# Antibody replacements against citrate lyase acyl carrier protein

The target, citrate lyase acyl carrier protein from Bacillota (residues unprefixed): MKILNTAVAGTLESSDVYVKVEPSDTLEISIESVVYNQFAEEIRASVESVLNELGVESGKISINDKGAIDCVIQARVETAIKRAGGNH

The starting Fv (heavy chain H:, light chain L:, each numbered sequentially): VH: QVQLQESGPGLVKPSQTLSLTCTVSGYPIRPGYYWNWIRQHPGKGLEWIGYIYLDGRTEYNPSLKSRVTISRDTSKNQFSLKLSSVTAADTAVYYCARSSYRDSYWGQGTLVTVSS VL: DVVMTQSPLSLPVTLGQPASISCRSSQSLEDKGGEYFFEWFQQRPGQSPRLLIYGATLRASGVPDRFSGSGSGTDFTLKISRVEAEDVGVYYCYQYTHLPPTFGQGTKLEIK

All structures and binding effects here are computed predictions, not measurements.

## The CDR-H3 and CDR-L1 region

Problem 1. The starting design is the first reference. What do H:D103N in CDR-H3 and L:E35D in CDR-L1 do together?

Solution. They give a predicted gain and become part of the reference. H:Asp103 sat near the like-charged Glu53, whereas neutral asparagine hydrogen-bonds to it. The shorter L:Asp35 keeps glutamate's contacts with Ala75 and Thr79 and adds a salt bridge to Arg76. Either improvement could outweigh the backbone hydrogen bonds lost at H:Gly32.

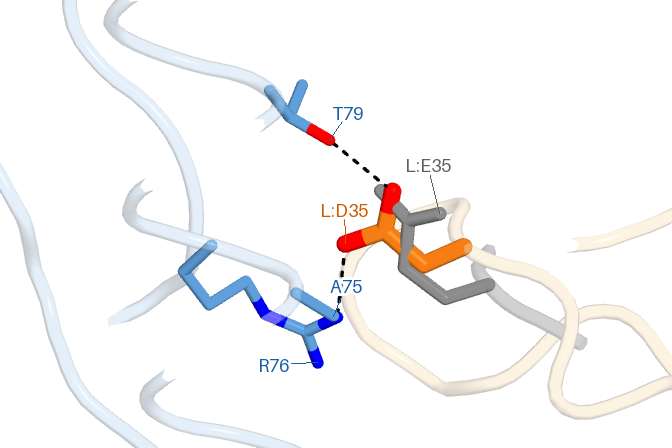
L:E35D beside Ala75, Arg76 and Thr79, with the old side chain gray, the new one orange and target residues blue. Throughout, dashed lines are the polar contacts of just the one model drawn; only those that persist from model to model count as bonds in the text.

Problem 2. How does L:F37W, in CDR-L1, fare?

Solution. Computed binding goes down sharply. Tryptophan lies against Cys71, Val72 and Ala75 as phenylalanine did, but hydrogen bonds from H:Tyr101 to Gln74 and H:Asn103 to Glu53 disappear. The larger ring may unsettle the neighboring loop.

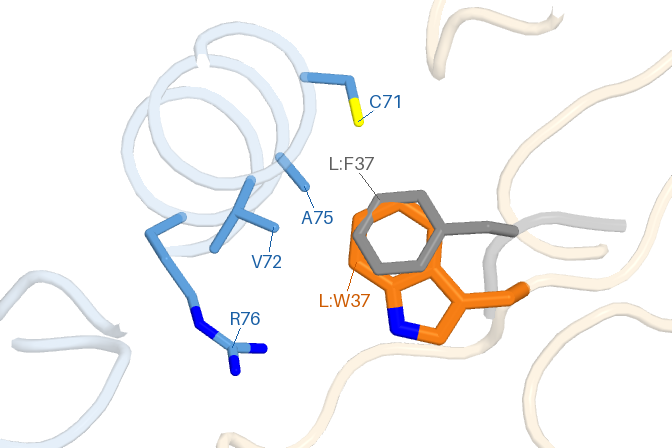
L:F37W with Cys71, Val72, Ala75 and Arg76.

Problem 3. What follows from pairing H:Y33N in CDR-H1 with L:G33Q in CDR-L1?

Solution. The pair scores far below the reference. Both original residues only graze the target, as does H:Asn33. L:Gln33 reaches Gly10, Thr11, Arg76 and Arg83, while L:Asp35 loses its packing on Ala75 and L:Phe37 on Cys71. The new contacts may pull CDR-L1 out of place, though neither replacement is tested alone.

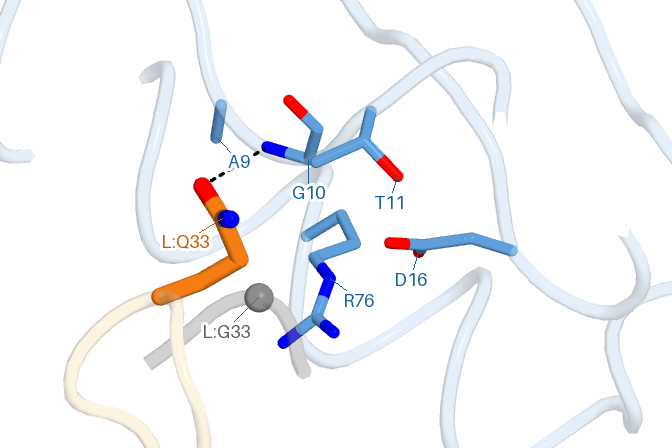
L:G33Q with Gly10, Thr11, Asp16 and Arg76.

## Around Asp70, Arg76 and Glu53

Problem 4. What is the effect of H:L54K in CDR-H2?

Solution. It is expected to enhance affinity, and the reference adopts it. Leucine had no lasting contact. Lysine's hydrocarbon stem rests on Phe39 and its amine forms a salt bridge with Asp70, so both parts of the side chain find a partner. H:Tyr53 also gains a hydrogen bond to the Asp70 backbone.

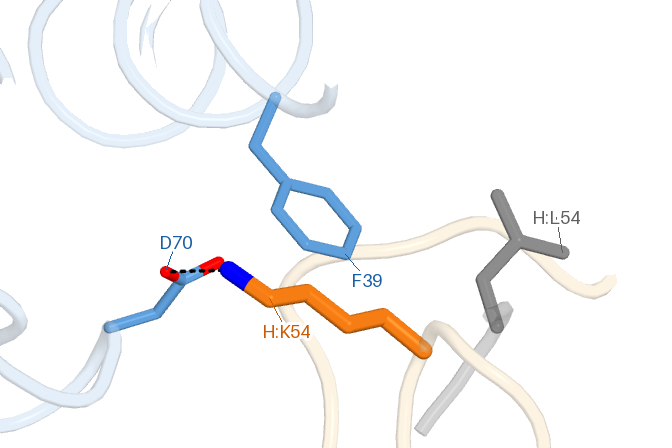
H:L54K with Phe39 and Asp70.

Problem 5. What happens with L:D35G in CDR-L1?

Solution. This step brings a large predicted loss. Glycine has no side chain to bridge to Arg76, hydrogen-bond to Thr79 or cover Ala75. The variant cannot be placed reliably on the target, suggesting that the aspartate anchors the complex.

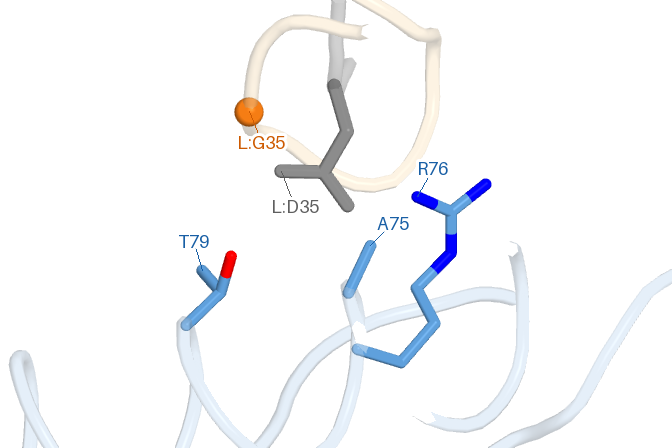
L:D35G with Ala75, Arg76 and Thr79.

Problem 6. How does H:R102L in CDR-H3 compare with the reference?

Solution. It is a poorer predicted binder. Arginine packs against Glu53 and Leu54 and forms salt bridges with Glu53 and Glu78. Leucine keeps the packing and adds Val50, but cannot pair with either acid. Charge seems to matter here more than extra nonpolar contact.

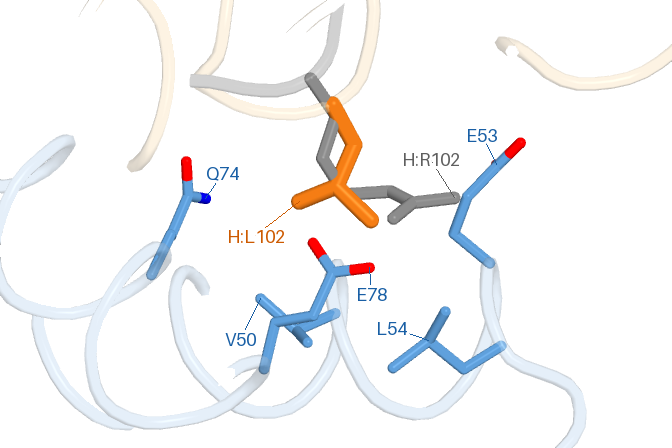
H:R102L with Val50, Glu53, Leu54 and Glu78.

## The helix face at Gln74 and Glu78

Problem 7. What comes of H:P31G in CDR-H1 with H:Y101F in CDR-H3?

Solution. Computed binding is essentially unchanged, so the reference stays. Phenylalanine reproduces tyrosine's packing on Cys71, Gln74, Ala75 and Glu78 and its backbone hydrogen bond to Gln74, so the hydroxyl looks dispensable. Glycine gives up most of proline's contact with Glu42, perhaps offset by new H:Tyr33 bonds to Asp70 and Gln74.

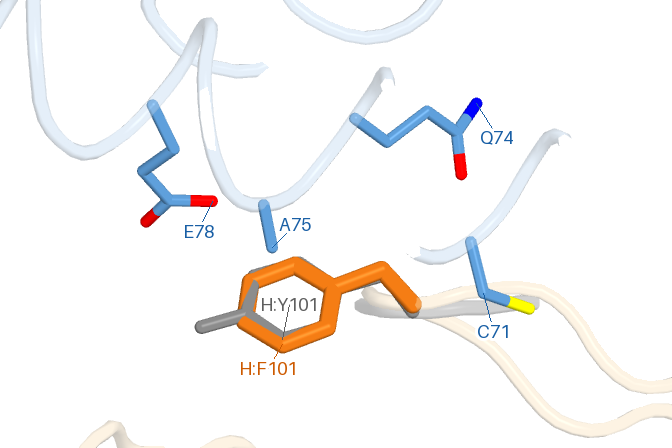
H:Y101F with Cys71, Gln74, Ala75 and Glu78.

Problem 8. What if H:Y101W is combined with the framework replacement L:Y54V?

Solution. The combination is expected to reduce affinity greatly. Tryptophan hydrogen-bonds to Glu78 but no longer packs on it or on Cys71. Valine is too short to keep L:Tyr54's packing and hydrogen bond with Glu78. Both changes strip cover from that glutamate, and their shares cannot be separated.

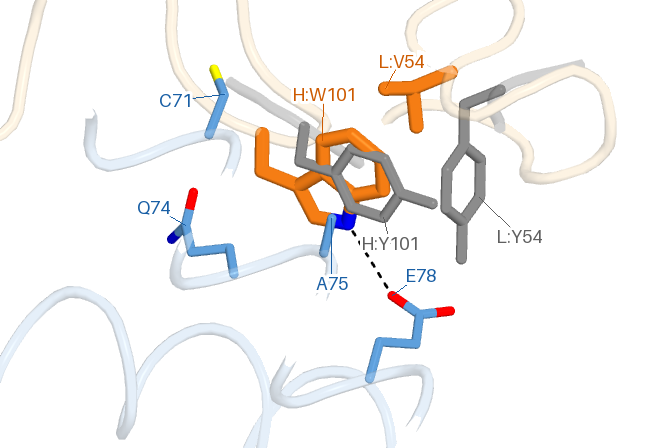
H:Y101W and L:Y54V with Cys71, Gln74, Ala75 and Glu78.

Problem 9. How does H:Y101F fare alongside H:K54I in CDR-H2?

Solution. The variant scores below the reference. Isoleucine holds neither Phe39 nor Asp70, and H:Tyr53 loses its bond to the Asp70 backbone. H:Phe101 keeps its contacts except Cys71. Given steps 4 and 7, the missing lysine is the likelier cause.

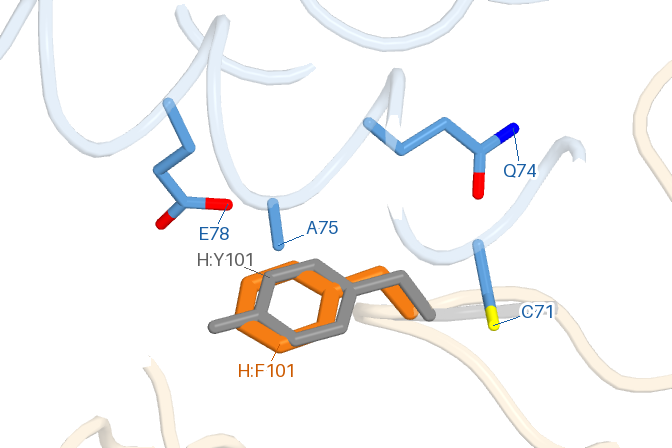
H:Y101F with Cys71, Gln74, Ala75 and Glu78.

## The light-chain loops and their heavy-chain neighbors

Problem 10. What do L:D31M and L:D35Q do in CDR-L1?

Solution. Predicted binding drops steeply. Both aspartates formed salt bridges with Arg76, and both replacements are neutral. No dependable binding arrangement emerges, consistent with Arg76 needing an acidic partner.

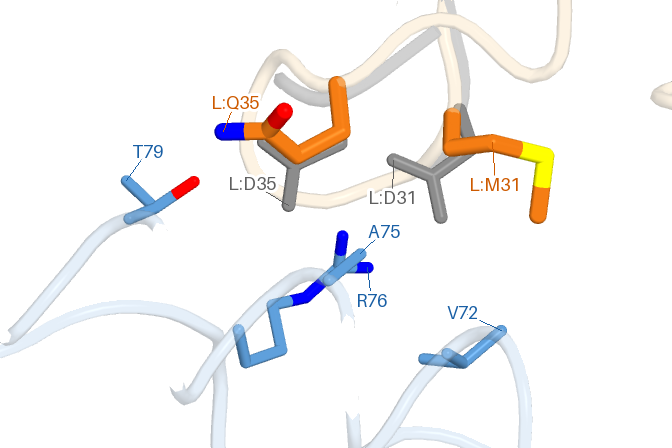
L:D35Q and L:D31M, laid onto the earlier design's pose, with Val72, Ala75, Arg76 and Thr79.

Problem 11. What results from H:R102Y in CDR-H3 together with L:F37Y in CDR-L1?

Solution. The result is a predicted loss. H:Tyr102 hydrogen-bonds to Ser49 and lies against Val50 and Glu53, but both of arginine's salt bridges are gone. L:Tyr37 retains phenylalanine's contacts. The lost charge is the natural suspect, as in step 6, although the added hydroxyl at L:37 could contribute.

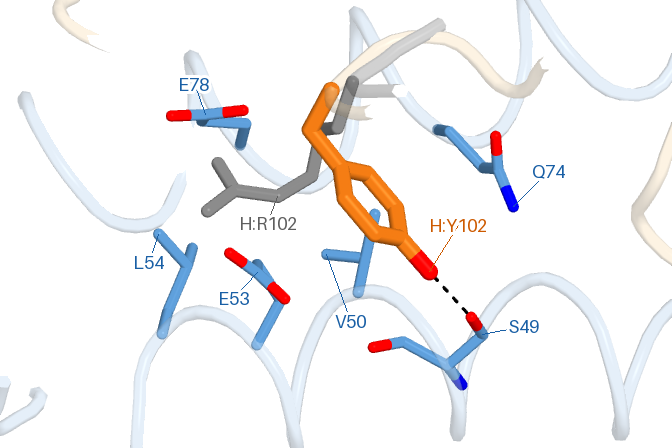
H:R102Y with Ser49, Val50, Glu53 and Glu78.

Problem 12. How do H:G32A in CDR-H1 and L:L58I in CDR-L2 affect the design?

Solution. It scores level with the reference, and neither replacement is kept. Before and after, H:32 only brushes Ser46 and Asp70, and L:58 Glu78 and Lys82. These conservative changes probably lie too near the rim to count.

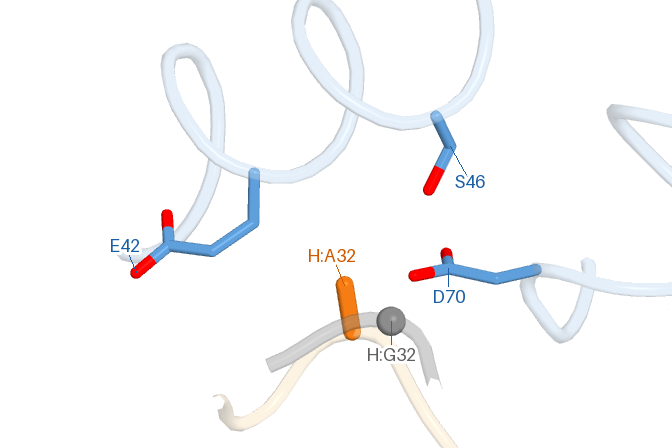
H:G32A with Glu42, Ser46 and Asp70.

Problem 13. And what of L:L58S alone?

Solution. Computed binding holds steady, leaving the reference as it is. Serine trades leucine's glancing contacts for a hydrogen bond to Lys82. Such a bond at the edge may gain little because water competes for both partners.

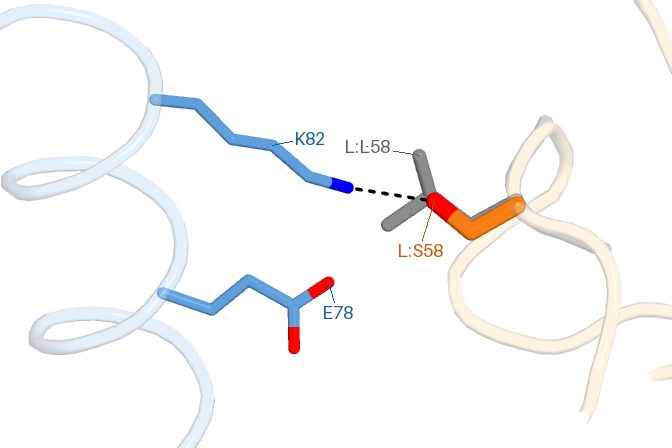
L:L58S with Glu78 and Lys82.

## The Cys71 patch and its surroundings

Problem 14. What does H:Y34L do in CDR-H1?

Solution. It makes a better predicted binder, which becomes the reference. Tyrosine packed on Ile69 and Cys71. Leucine keeps only Cys71, a contact that L:Phe37 now loses. A smaller aliphatic side chain may fit more comfortably, but the contacts themselves do not explain the gain.

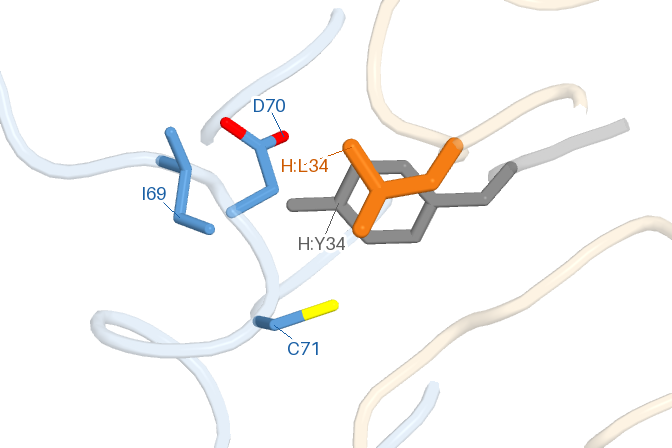
H:Y34L with Ile69, Asp70 and Cys71.

Problem 15. What follows from H:R102D in CDR-H3 with L:D35N in CDR-L1?

Solution. Computed binding goes down a long way. H:Asp102 replaces two salt bridges with a negative charge near Glu53. L:Asn35 still hydrogen-bonds to Arg76 and Thr79 but lacks aspartate's charge. Hydrogen bonds from H:Asn103, L:Lys32 and L:Tyr54 vanish too. Both replacements spoil charge pairing, so either could be responsible.

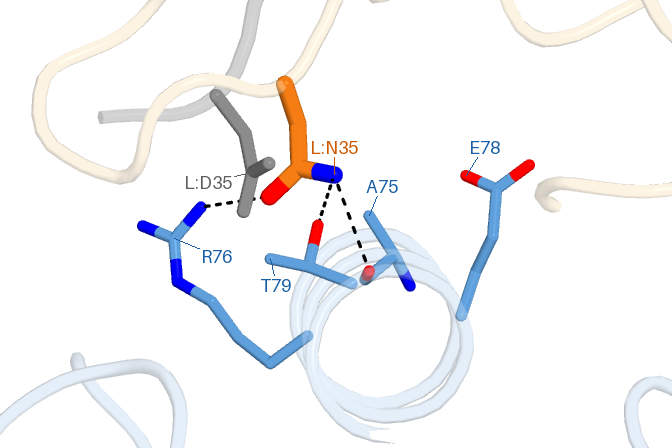
L:D35N with Ala75, Arg76, Glu78 and Thr79.

Problem 16. How does L:K32S in CDR-L1 fare?

Solution. There is no appreciable predicted change, and lysine stays. It hydrogen-bonds to the Ser14 backbone and packs on Asp16, whereas serine only skims the surface. Its hold on this target loop appears to add little.

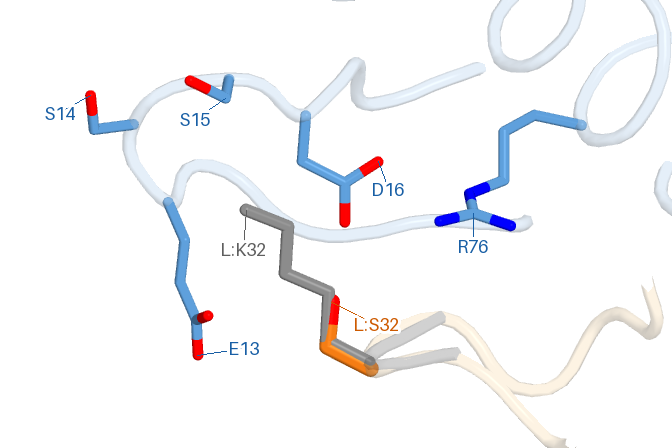
L:K32S with Ser14, Asp16 and Arg76.

Problem 17. What is the effect of H:Y53R in CDR-H2 with L:G33P in CDR-L1?

Solution. The variant is a much poorer predicted binder. Arginine exchanges tyrosine's Ile69 packing and Asp70 hydrogen bonds for a salt bridge to Asp70. The antibody shifts, H:Lys54 loses Asp70 and Phe39, and H:Leu34 leaves Cys71. Arginine may be displacing the lysine, while proline, which makes no stable contact, may distort a loop that needs glycine's flexibility.

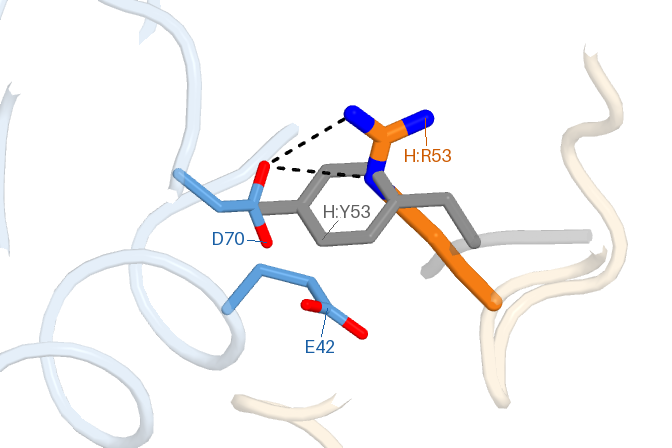
H:Y53R with Glu42 and Asp70, the old binder laid onto the new pose.

Problem 18. What comes of H:N103W in CDR-H3 with L:Y96D in CDR-L3?

Solution. They are expected to reduce affinity. Tryptophan swaps asparagine's hydrogen bond to Glu53 for packing on Ser49, Val50 and Glu53. Aspartate gives up L:Tyr96's contact with Cys71, and H:Leu34 loses that contact too. Uncovering Cys71 or losing the hydrogen bond could account for the drop.

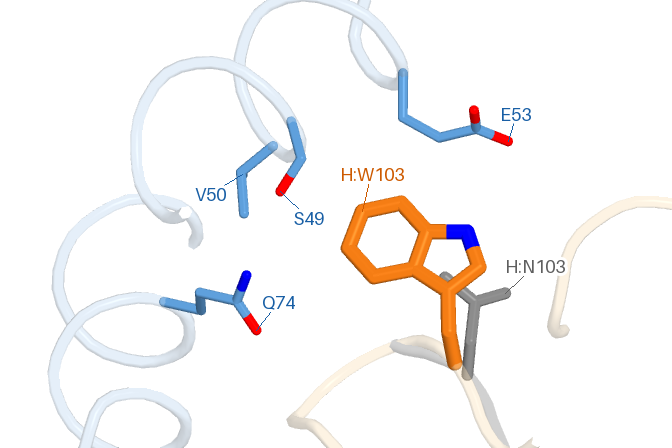
H:N103W with Ser49, Val50, Glu53 and Gln74.

## What the target asks of a binder

The best design carries H:Y34L, H:L54K, H:D103N and L:E35D. It scores far above the start, with a confidently predicted interface.

Its sequence: VH: QVQLQESGPGLVKPSQTLSLTCTVSGYPIRPGYLWNWIRQHPGKGLEWIGYIYKDGRTEYNPSLKSRVTISRDTSKNQFSLKLSSVTAADTAVYYCARSSYRNSYWGQGTLVTVSS VL: DVVMTQSPLSLPVTLGQPASISCRSSQSLEDKGGDYFFEWFQQRPGQSPRLLIYGATLRASGVPDRFSGSGSGTDFTLKISRVEAEDVGVYYCYQYTHLPPTFGQGTKLEIK

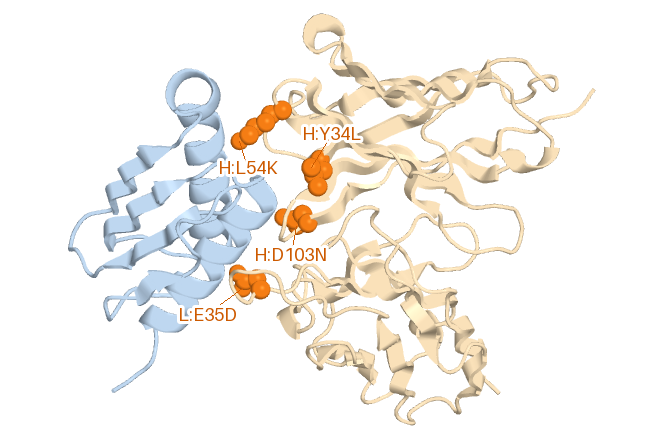
The final complex, with the target pale blue, the binder pale orange and side chains that differ from the start as orange spheres.

The predictions favor matched charges around a compact nonpolar patch. Arg76 pairs with aspartates at L:35 and L:31, Asp70 with lysine at H:54, and Glu53 and Glu78 with arginine at H:102. Beside that arginine, neutral H:Asn103 appears to suit Glu53 better than an acid does.

Between these charges, the patch of Cys71, Val72 and Ala75 favors moderately sized side chains: H:Leu34, L:Phe37, L:Tyr96 and tyrosine, or probably phenylalanine, at H:101. H:Tyr53 and L:Tyr54 supply packing and hydrogen bonds at the flanks, though they were only replaced in pairs. H:31, H:32, L:32 and L:58 look tolerant.

The predictions argue against removing the paired charges, placing acids near Glu53 and putting tryptophan at L:37. Keeping L:Gly33 also seems prudent, since both variants that replaced it had large predicted losses.